Mutating a minibinder against a GreA/GreB family elongation factor

Target, a GreA/GreB family elongation factor from Propionivibrio: MQRMVPNKLLTCVSALDKSRLEALIEREFADRALSSSAIKVLHRLRTADLVVQPDDVPRDLVTMNSTVRLVDPIGCEEWELTLVYPEEHDPEENCWSILSTVGAEVFGHRIYQPTRAKRPDSESASWVVADIPFQPEARNWMTM

Starting binder: MTPEEFLELMEKRQEEFKEFYQEFNNAYQELLDKYGDDEDFADLLDDLDEILQFMVAFLYYTMERINELRRILRR

Predicted complex (target, then binder):
Amino acid sequence: MQRMVPNKLLTCVSALDKSRLEALIEREFADRALSSSAIKVLHRLRTADLVVQPDDVPRDLVTMNSTVRLVDPIGCEEWELTLVYPEEHDPEENCWSILSTVGAEVFGHRIYQPTRAKRPDSESASWVVADIPFQPEARNWMTM
Amino acid sequence: MTPEEFLELMEKRQEEFKEFYQEFNNAYQELLDKYGDDEDFADLLDDLDEILQFMVAFLYYTMERINELRRILRR
Repeated sequence: MQRMVPNKLLTCVSALDKSRLEALIEREFADRALSSSAIKVLHRLRTADLVVQPDDVPRDLVTMNSTVRLVDPIGCEEWELTLVYPEEHDPEENCWSILSTVGAEVFGHRIYQPTRAKRPDSESASWVVADIPFQPEARNWMTM
Repeated sequence: MTPEEFLELMEKRQEEFKEFYQEFNNAYQELLDKYGDDEDFADLLDDLDEILQFMVAFLYYTMERINELRRILRR
């Protein structure tokens, strides 16, 4: 059953993203305290209601390497960004590391869910996930 | 009521709800500024923040439905 207005949805992460992100954070913070963004990501990974294989990822879920379109219905702005691993972090190209404040705020969100992501250069603070123009897991589904 | 009259009404109510959200959010920010570090207020402030976030999502979803109606009416 698909609903456009969310009830309280079960939180979800792919098993692949969980494995890779746990390894990333362990490696990046082996010798230092976890950042607030790393804590937020780990919390979402550990408390997810569902851990699913990539083929079973809901198509409205923000995953690693997804391109996400955010909309601010108050300020009437749009913001398209790509969620990436740290080595591909490039805010000028709207590629936001999972360990950045922006990346940590959007990871694991679903379409129609609000997020407190903050766009540099904008006063907008009321973002909603409007669309996921590219989701890697959907590409694998379509090639099969 | 015609579908066009319904659309006009809903657009007006949508703008009124947006104004209500902005007033609520402004009041919330004042409360947060004053009591943000007060443990007695922590759960309330979290709940209000969540309510405000859901109001934004509701605004977006209703905007999308109103836009769909406008498209159906071919204007």

Structures and outcomes were computed rather than measured, with each effect judged from a predicted interface.

Round 1. K18W+D49W+V56Q replaced binder K18 (helix 1), which hydrogen-bonded to the backbone of target I74, D49 (helix 2), which salt-bridged target R116, and V56 (helix 2), which lay against target P73, S126 and V128. The predicted interface became much weaker. No reliable pose emerged; losing the charge pair or burying a polar glutamine could have contributed.

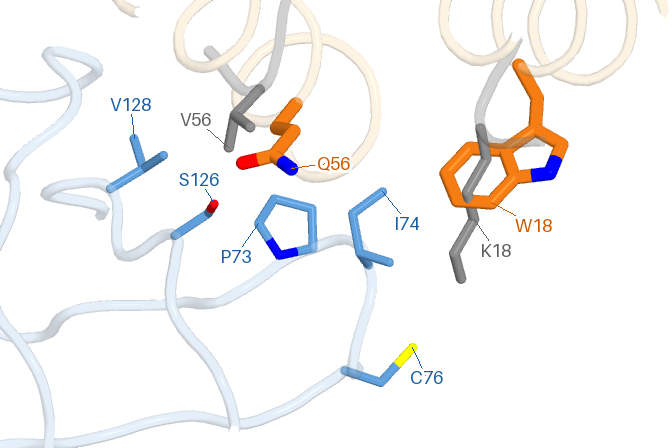
V56Q and K18W (old side chains gray, new orange) with target P73, I74, S126 and V128 (blue). In every panel, a dashed line is a polar contact in that particular model; the text counts only contacts that most of the models share.

Round 2. K18F+V56I+Y60W included binder Y60, on helix 2, which covered target V71, P73, Y112, V128 and A130. Predicted binding worsened sharply. The binder could not be placed with confidence, perhaps because larger side chains crowded that patch.

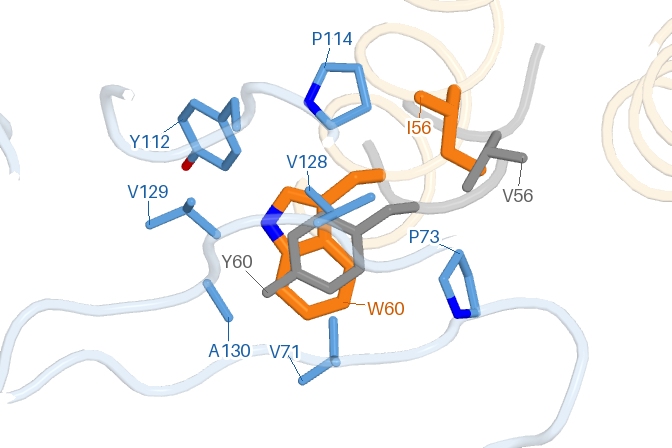
Y60W and V56I with target V71, P73, Y112 and V128.

Round 3. Y60K alone put a charge on the same largely hydrophobic patch. Against the starting design, it greatly lowered predicted affinity. The pose was uncertain, and I inferred that this surface needed nonpolar cover that lysine could not supply.

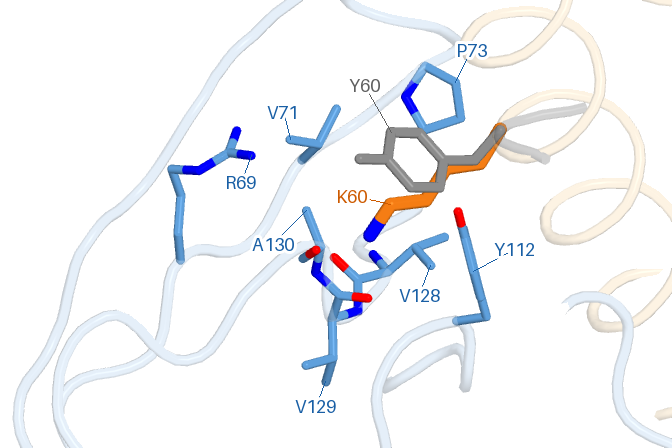
Y60K, laid onto the earlier pose, with target V71, P73, Y112 and V128.

Round 4. D49Y+L52F+Y60L altered the salt bridge, the tyrosine and binder L52, which grazed target R116. Predicted binding went down. The pose shifted: L60 kept the tyrosine's partners, Y49 leaned on R116, F52 made no lasting contact, and binder D46 took over the salt bridge. Leucine seemed a partial substitute, though its effect was not isolated.

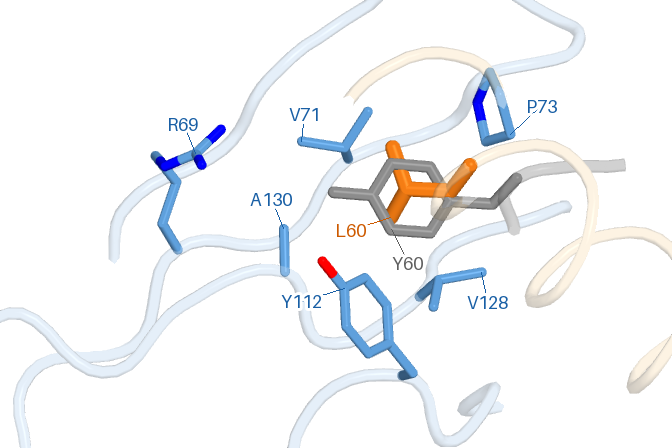
Y60L with target V71, P73, Y112, V128 and A130.

Round 5. E39G+A57L+T62V changed binder A57, which touched target P114, and E39 and T62, also on helix 2 but without steady contacts. The modelled interface became stronger, and this became the current lead. L57 reached target Y112, while binder L59 gained target I74 and M63 gained V71; binder Q53 lost R116. Fuller hydrophobic packing was a plausible cause, but no single mutation could be credited.

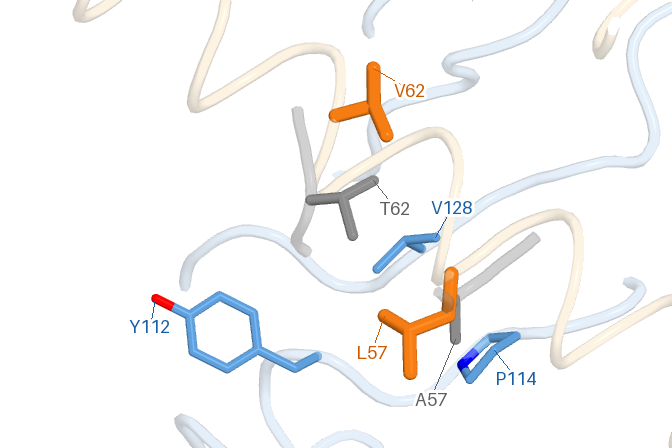
A57L and T62V with target Y112, P114 and V128.

Round 6. Q53M replaced a helix 2 glutamine resting on target P114. Predicted binding improved, and the mutation was carried forward. M53 contacted both P114 and R116, and binder L57 picked up target V128. A flexible, nonpolar chain probably suited the proline ring and the arginine's aliphatic stem better than an amide.

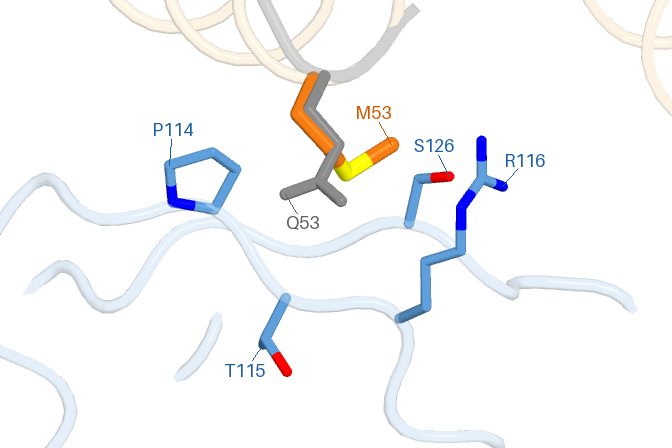
Q53M with target P114, T115 and R116.

Round 7. K18Y+Q22F+V56Y put aromatics at binder K18 and Q22, both against target I74, and at V56, now touching target P73, I74 and S126. Relative to the current lead, predicted affinity fell steeply. No dependable pose was found; the rings may have been too bulky around this loop.

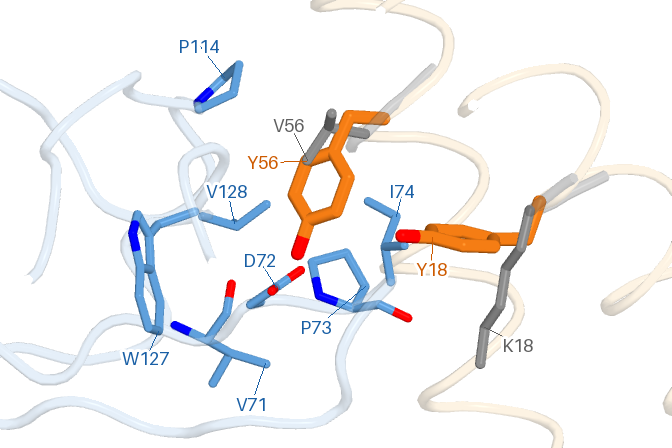
V56Y and K18Y, laid onto the earlier pose, with target P73, I74 and V128.

Round 8. Q22R+D49N+Y61W changed the binder's Q22 contact with target I74, its salt bridge to R116, and Y61, which brushed target Y112. Computed binding dropped a long way. The placement was unreliable, leaving the lost charge and the larger ring as unproven suspects.

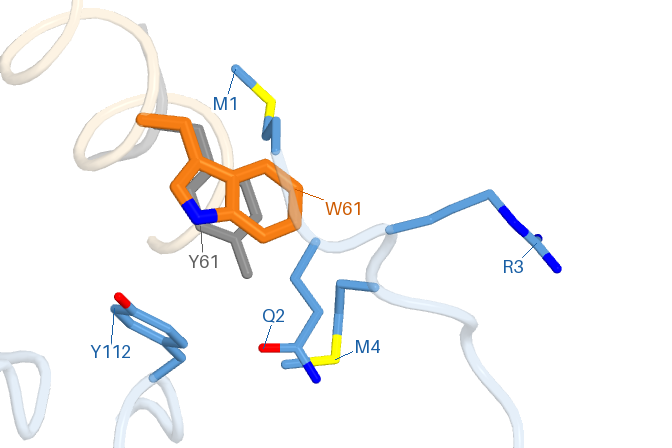
Y61W with target M4 and Y112.

Round 9. V56P replaced the mid-helix valine facing target P73, I74 and S126. The predicted interface became far weaker. Proline kept those partners, but binder N25 lost its hydrogen bond to target R116 and M63 left V71, although binder F54 and Y61 gained contacts. Lacking an amide hydrogen, proline probably strained helix 2.

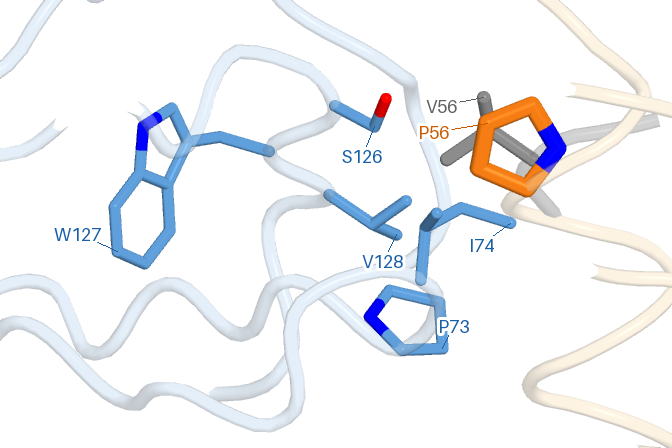
V56P with target P73, I74 and S126.

Round 10. Q29P+L59F+Y60W altered binder Q29 (helix 1), which skimmed target R116, L59, which lay on P73 and I74, and Y60 on its hydrophobic patch. Predicted binding worsened greatly. There was no trustworthy pose, as with the earlier Y60W combination, though a helical proline offered another explanation.

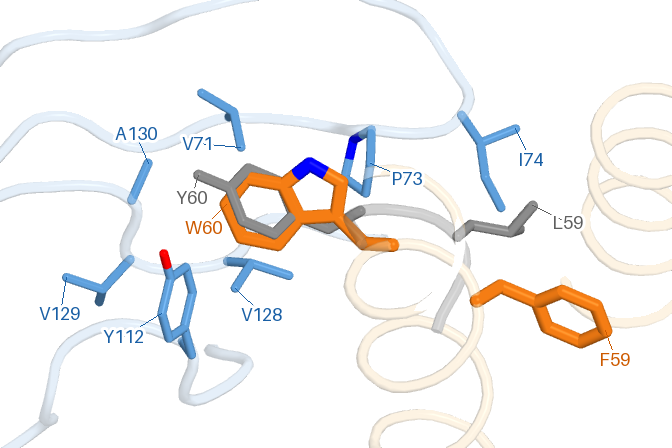
Y60W and L59F with target V71, P73, I74 and Y112.

Round 11. Y21N+F54W+Y61V replaced binder Y21, which packed against target I74 and hydrogen-bonded to S126, F54, which had no steady partner, and Y61, beside target Y112. Compared with the current lead, expected affinity was much lower. The pose was unresolved; asparagine may have been too short for the tyrosine's two jobs.

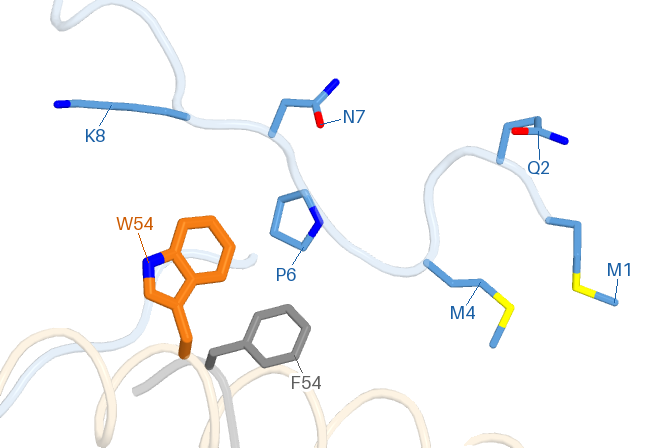
F54W with target M4 and P6.

Round 12. Q22A+F54Y+V56P trimmed the glutamine on target I74, changed the unengaged F54 and revisited proline at binder position 56. Predicted binding went down. A22 lost I74 and P56 held only target S126. Y54 reached target P114, which may have helped make the decline smaller than with V56P alone.

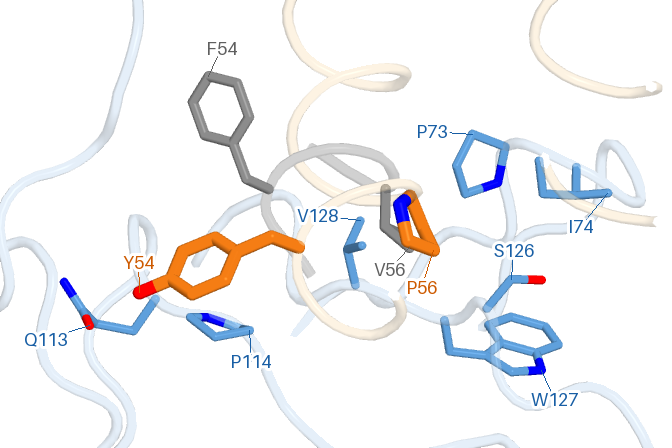
V56P and F54Y with target P73, I74, P114 and S126.

Round 13. N25Y+M53Y+F58V changed binder N25, hydrogen-bonded to target R116, M53, on P114 and R116, and F58, which lacked steady contacts. The modelled interface weakened markedly. Y53 kept the methionine's partners and V58 stayed unengaged, but Y25 only grazed target A125. Binder Y21 lost its bond to S126, and V56 and L57 shed contacts, suggesting that the rings disturbed the fit.

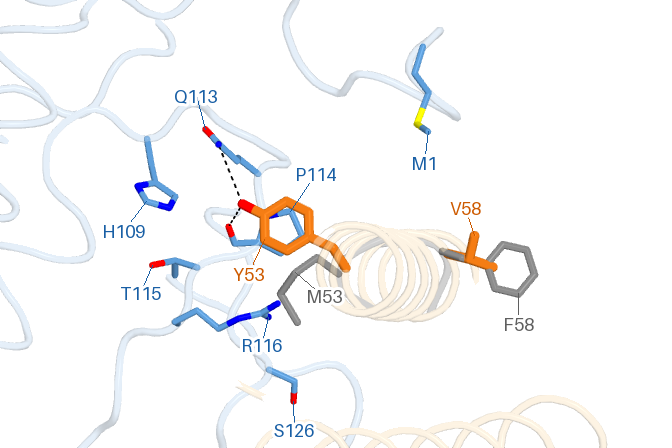
M53Y and F58V with target P114, R116 and S126.

Round 14. F54L+F58Y+M63F replaced the binder's unengaged F54 and F58, along with M63, which sat on target V71 and P73. Predicted binding worsened substantially. L54 found target P6 and Y58 found nothing steady, while F63 merely brushed V71 and C76. A rigid ring may have fitted less well than methionine.

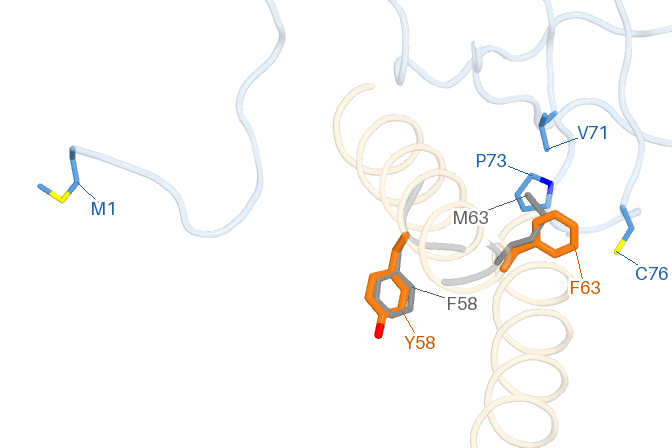
M63F and F58Y with target V71, P73 and C76.

Round 15. Q29E+D49S+F54M changed binder Q29 and D49, the glancing and salt-bridged partners of target R116, plus the unengaged F54. Against the current lead, predicted affinity fell. S49 hydrogen-bonded to R116, but binder N25 stopped doing so; E29 only skimmed R116, and M54 target V5. A neutral hydrogen bond probably could not replace the charge pair.

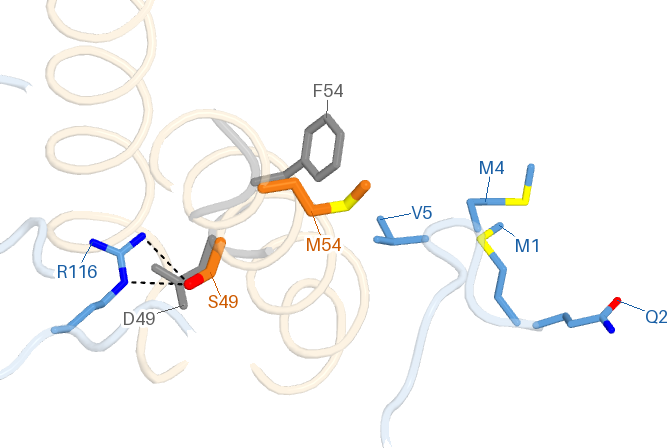
F54M and D49S with target V5 and R116.

Round 16. K18H+Q29E+Y60Q altered binder residues on target I74, near R116 and over the hydrophobic patch, respectively. Computed binding went down sharply. No confident placement resulted, consistent with Y60K and a patch unsuited to polar chain ends, though the other mutations may have contributed.

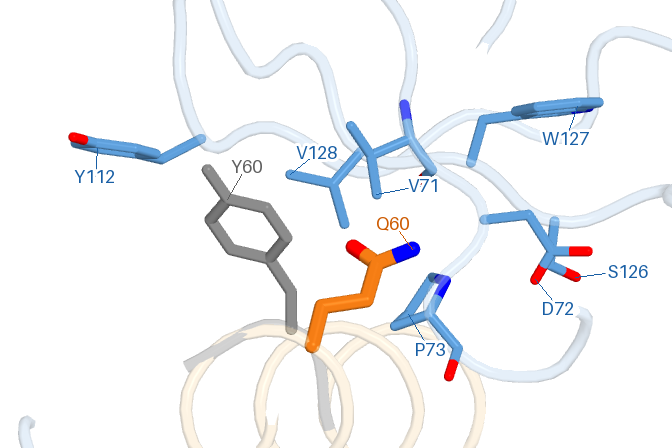
Y60Q, laid onto the earlier pose, with target V71, P73, Y112 and V128.

Round 17. Q22R+Q29M+Y61F changed binder Q22, on target I74, and Q29 and Y61, which lightly touched target R116 and Y112. The predicted interface became stronger, making this the current lead. R22 kept I74, M29 still only skimmed R116, and F61 settled against Y112. Closer aromatic packing may have helped, though it was not isolated. Q22R had also appeared in round 8, so that decline likely depended on its companions.

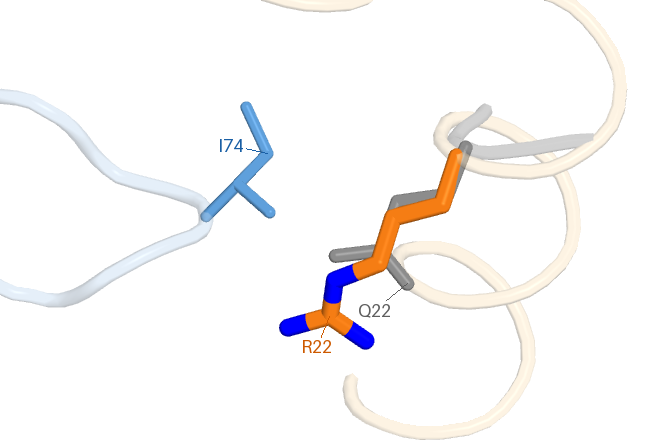
Q22R with target I74.

Round 18. K18Y+N25S+L59V replaced binder K18, on target I74, N25, bonded to R116, and L59, on P73 and I74. Predicted binding worsened greatly. Y18 kept I74 and hydrogen-bonded to the P73 backbone, and V59 kept both partners, but S25 lost R116. As in round 13, binder Y21 lost S126 and V56 and L57 shed contacts, hinting that N25 helped hold the pose.

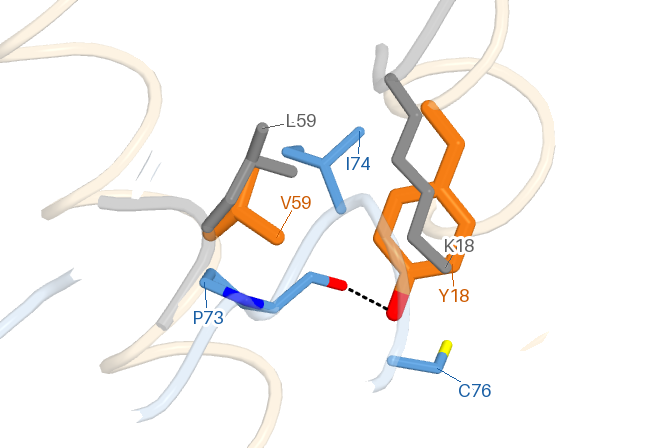
K18Y and L59V with target P73, I74 and C76.

The best design came from round 17 and carried Q22R+Q29M+E39G+Q53M+A57L+Y61F+T62V. Its modelled interface was confident, and its predicted binding far better than the start's.

Final binder: MTPEEFLELMEKRQEEFKEFYREFNNAYMELLDKYGDDGDFADLLDDLDEILMFMVLFLYFVMERINELRRILRR

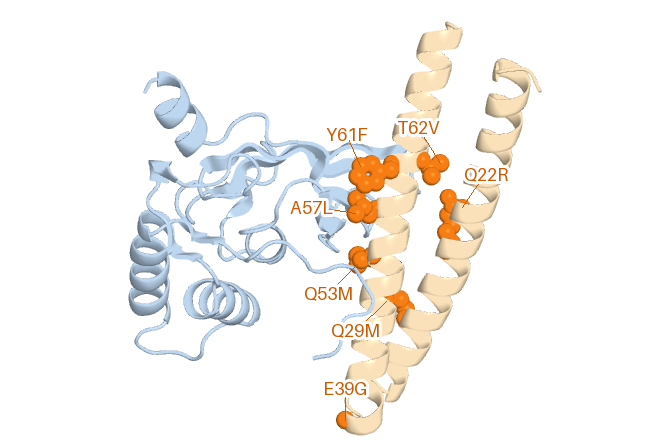
The final complex, with the target pale blue, the binder pale orange and side chains differing from the start as orange spheres.

The predictions favored a hydrophobic face on binder helix 2: tyrosine at 60 over target V71, P73, Y112, V128 and A130, a compact valine at 56, leucines at 57 and 59, phenylalanine at 61, and flexible methionines at 53 and 63. On binder helix 1, they favored K18, Y21 and R22 around target I74, with Y21 also bonding to S126. Target R116 was best served by an acid at binder 49 and an asparagine at 25.

They disfavored lysine at binder 60 and proline at 56, each tested alone. With less certainty, since the mutations came in groups, they argued against other replacements for Y60, rings at 18, 53, 56 and 63, and giving up the polar contacts with target R116.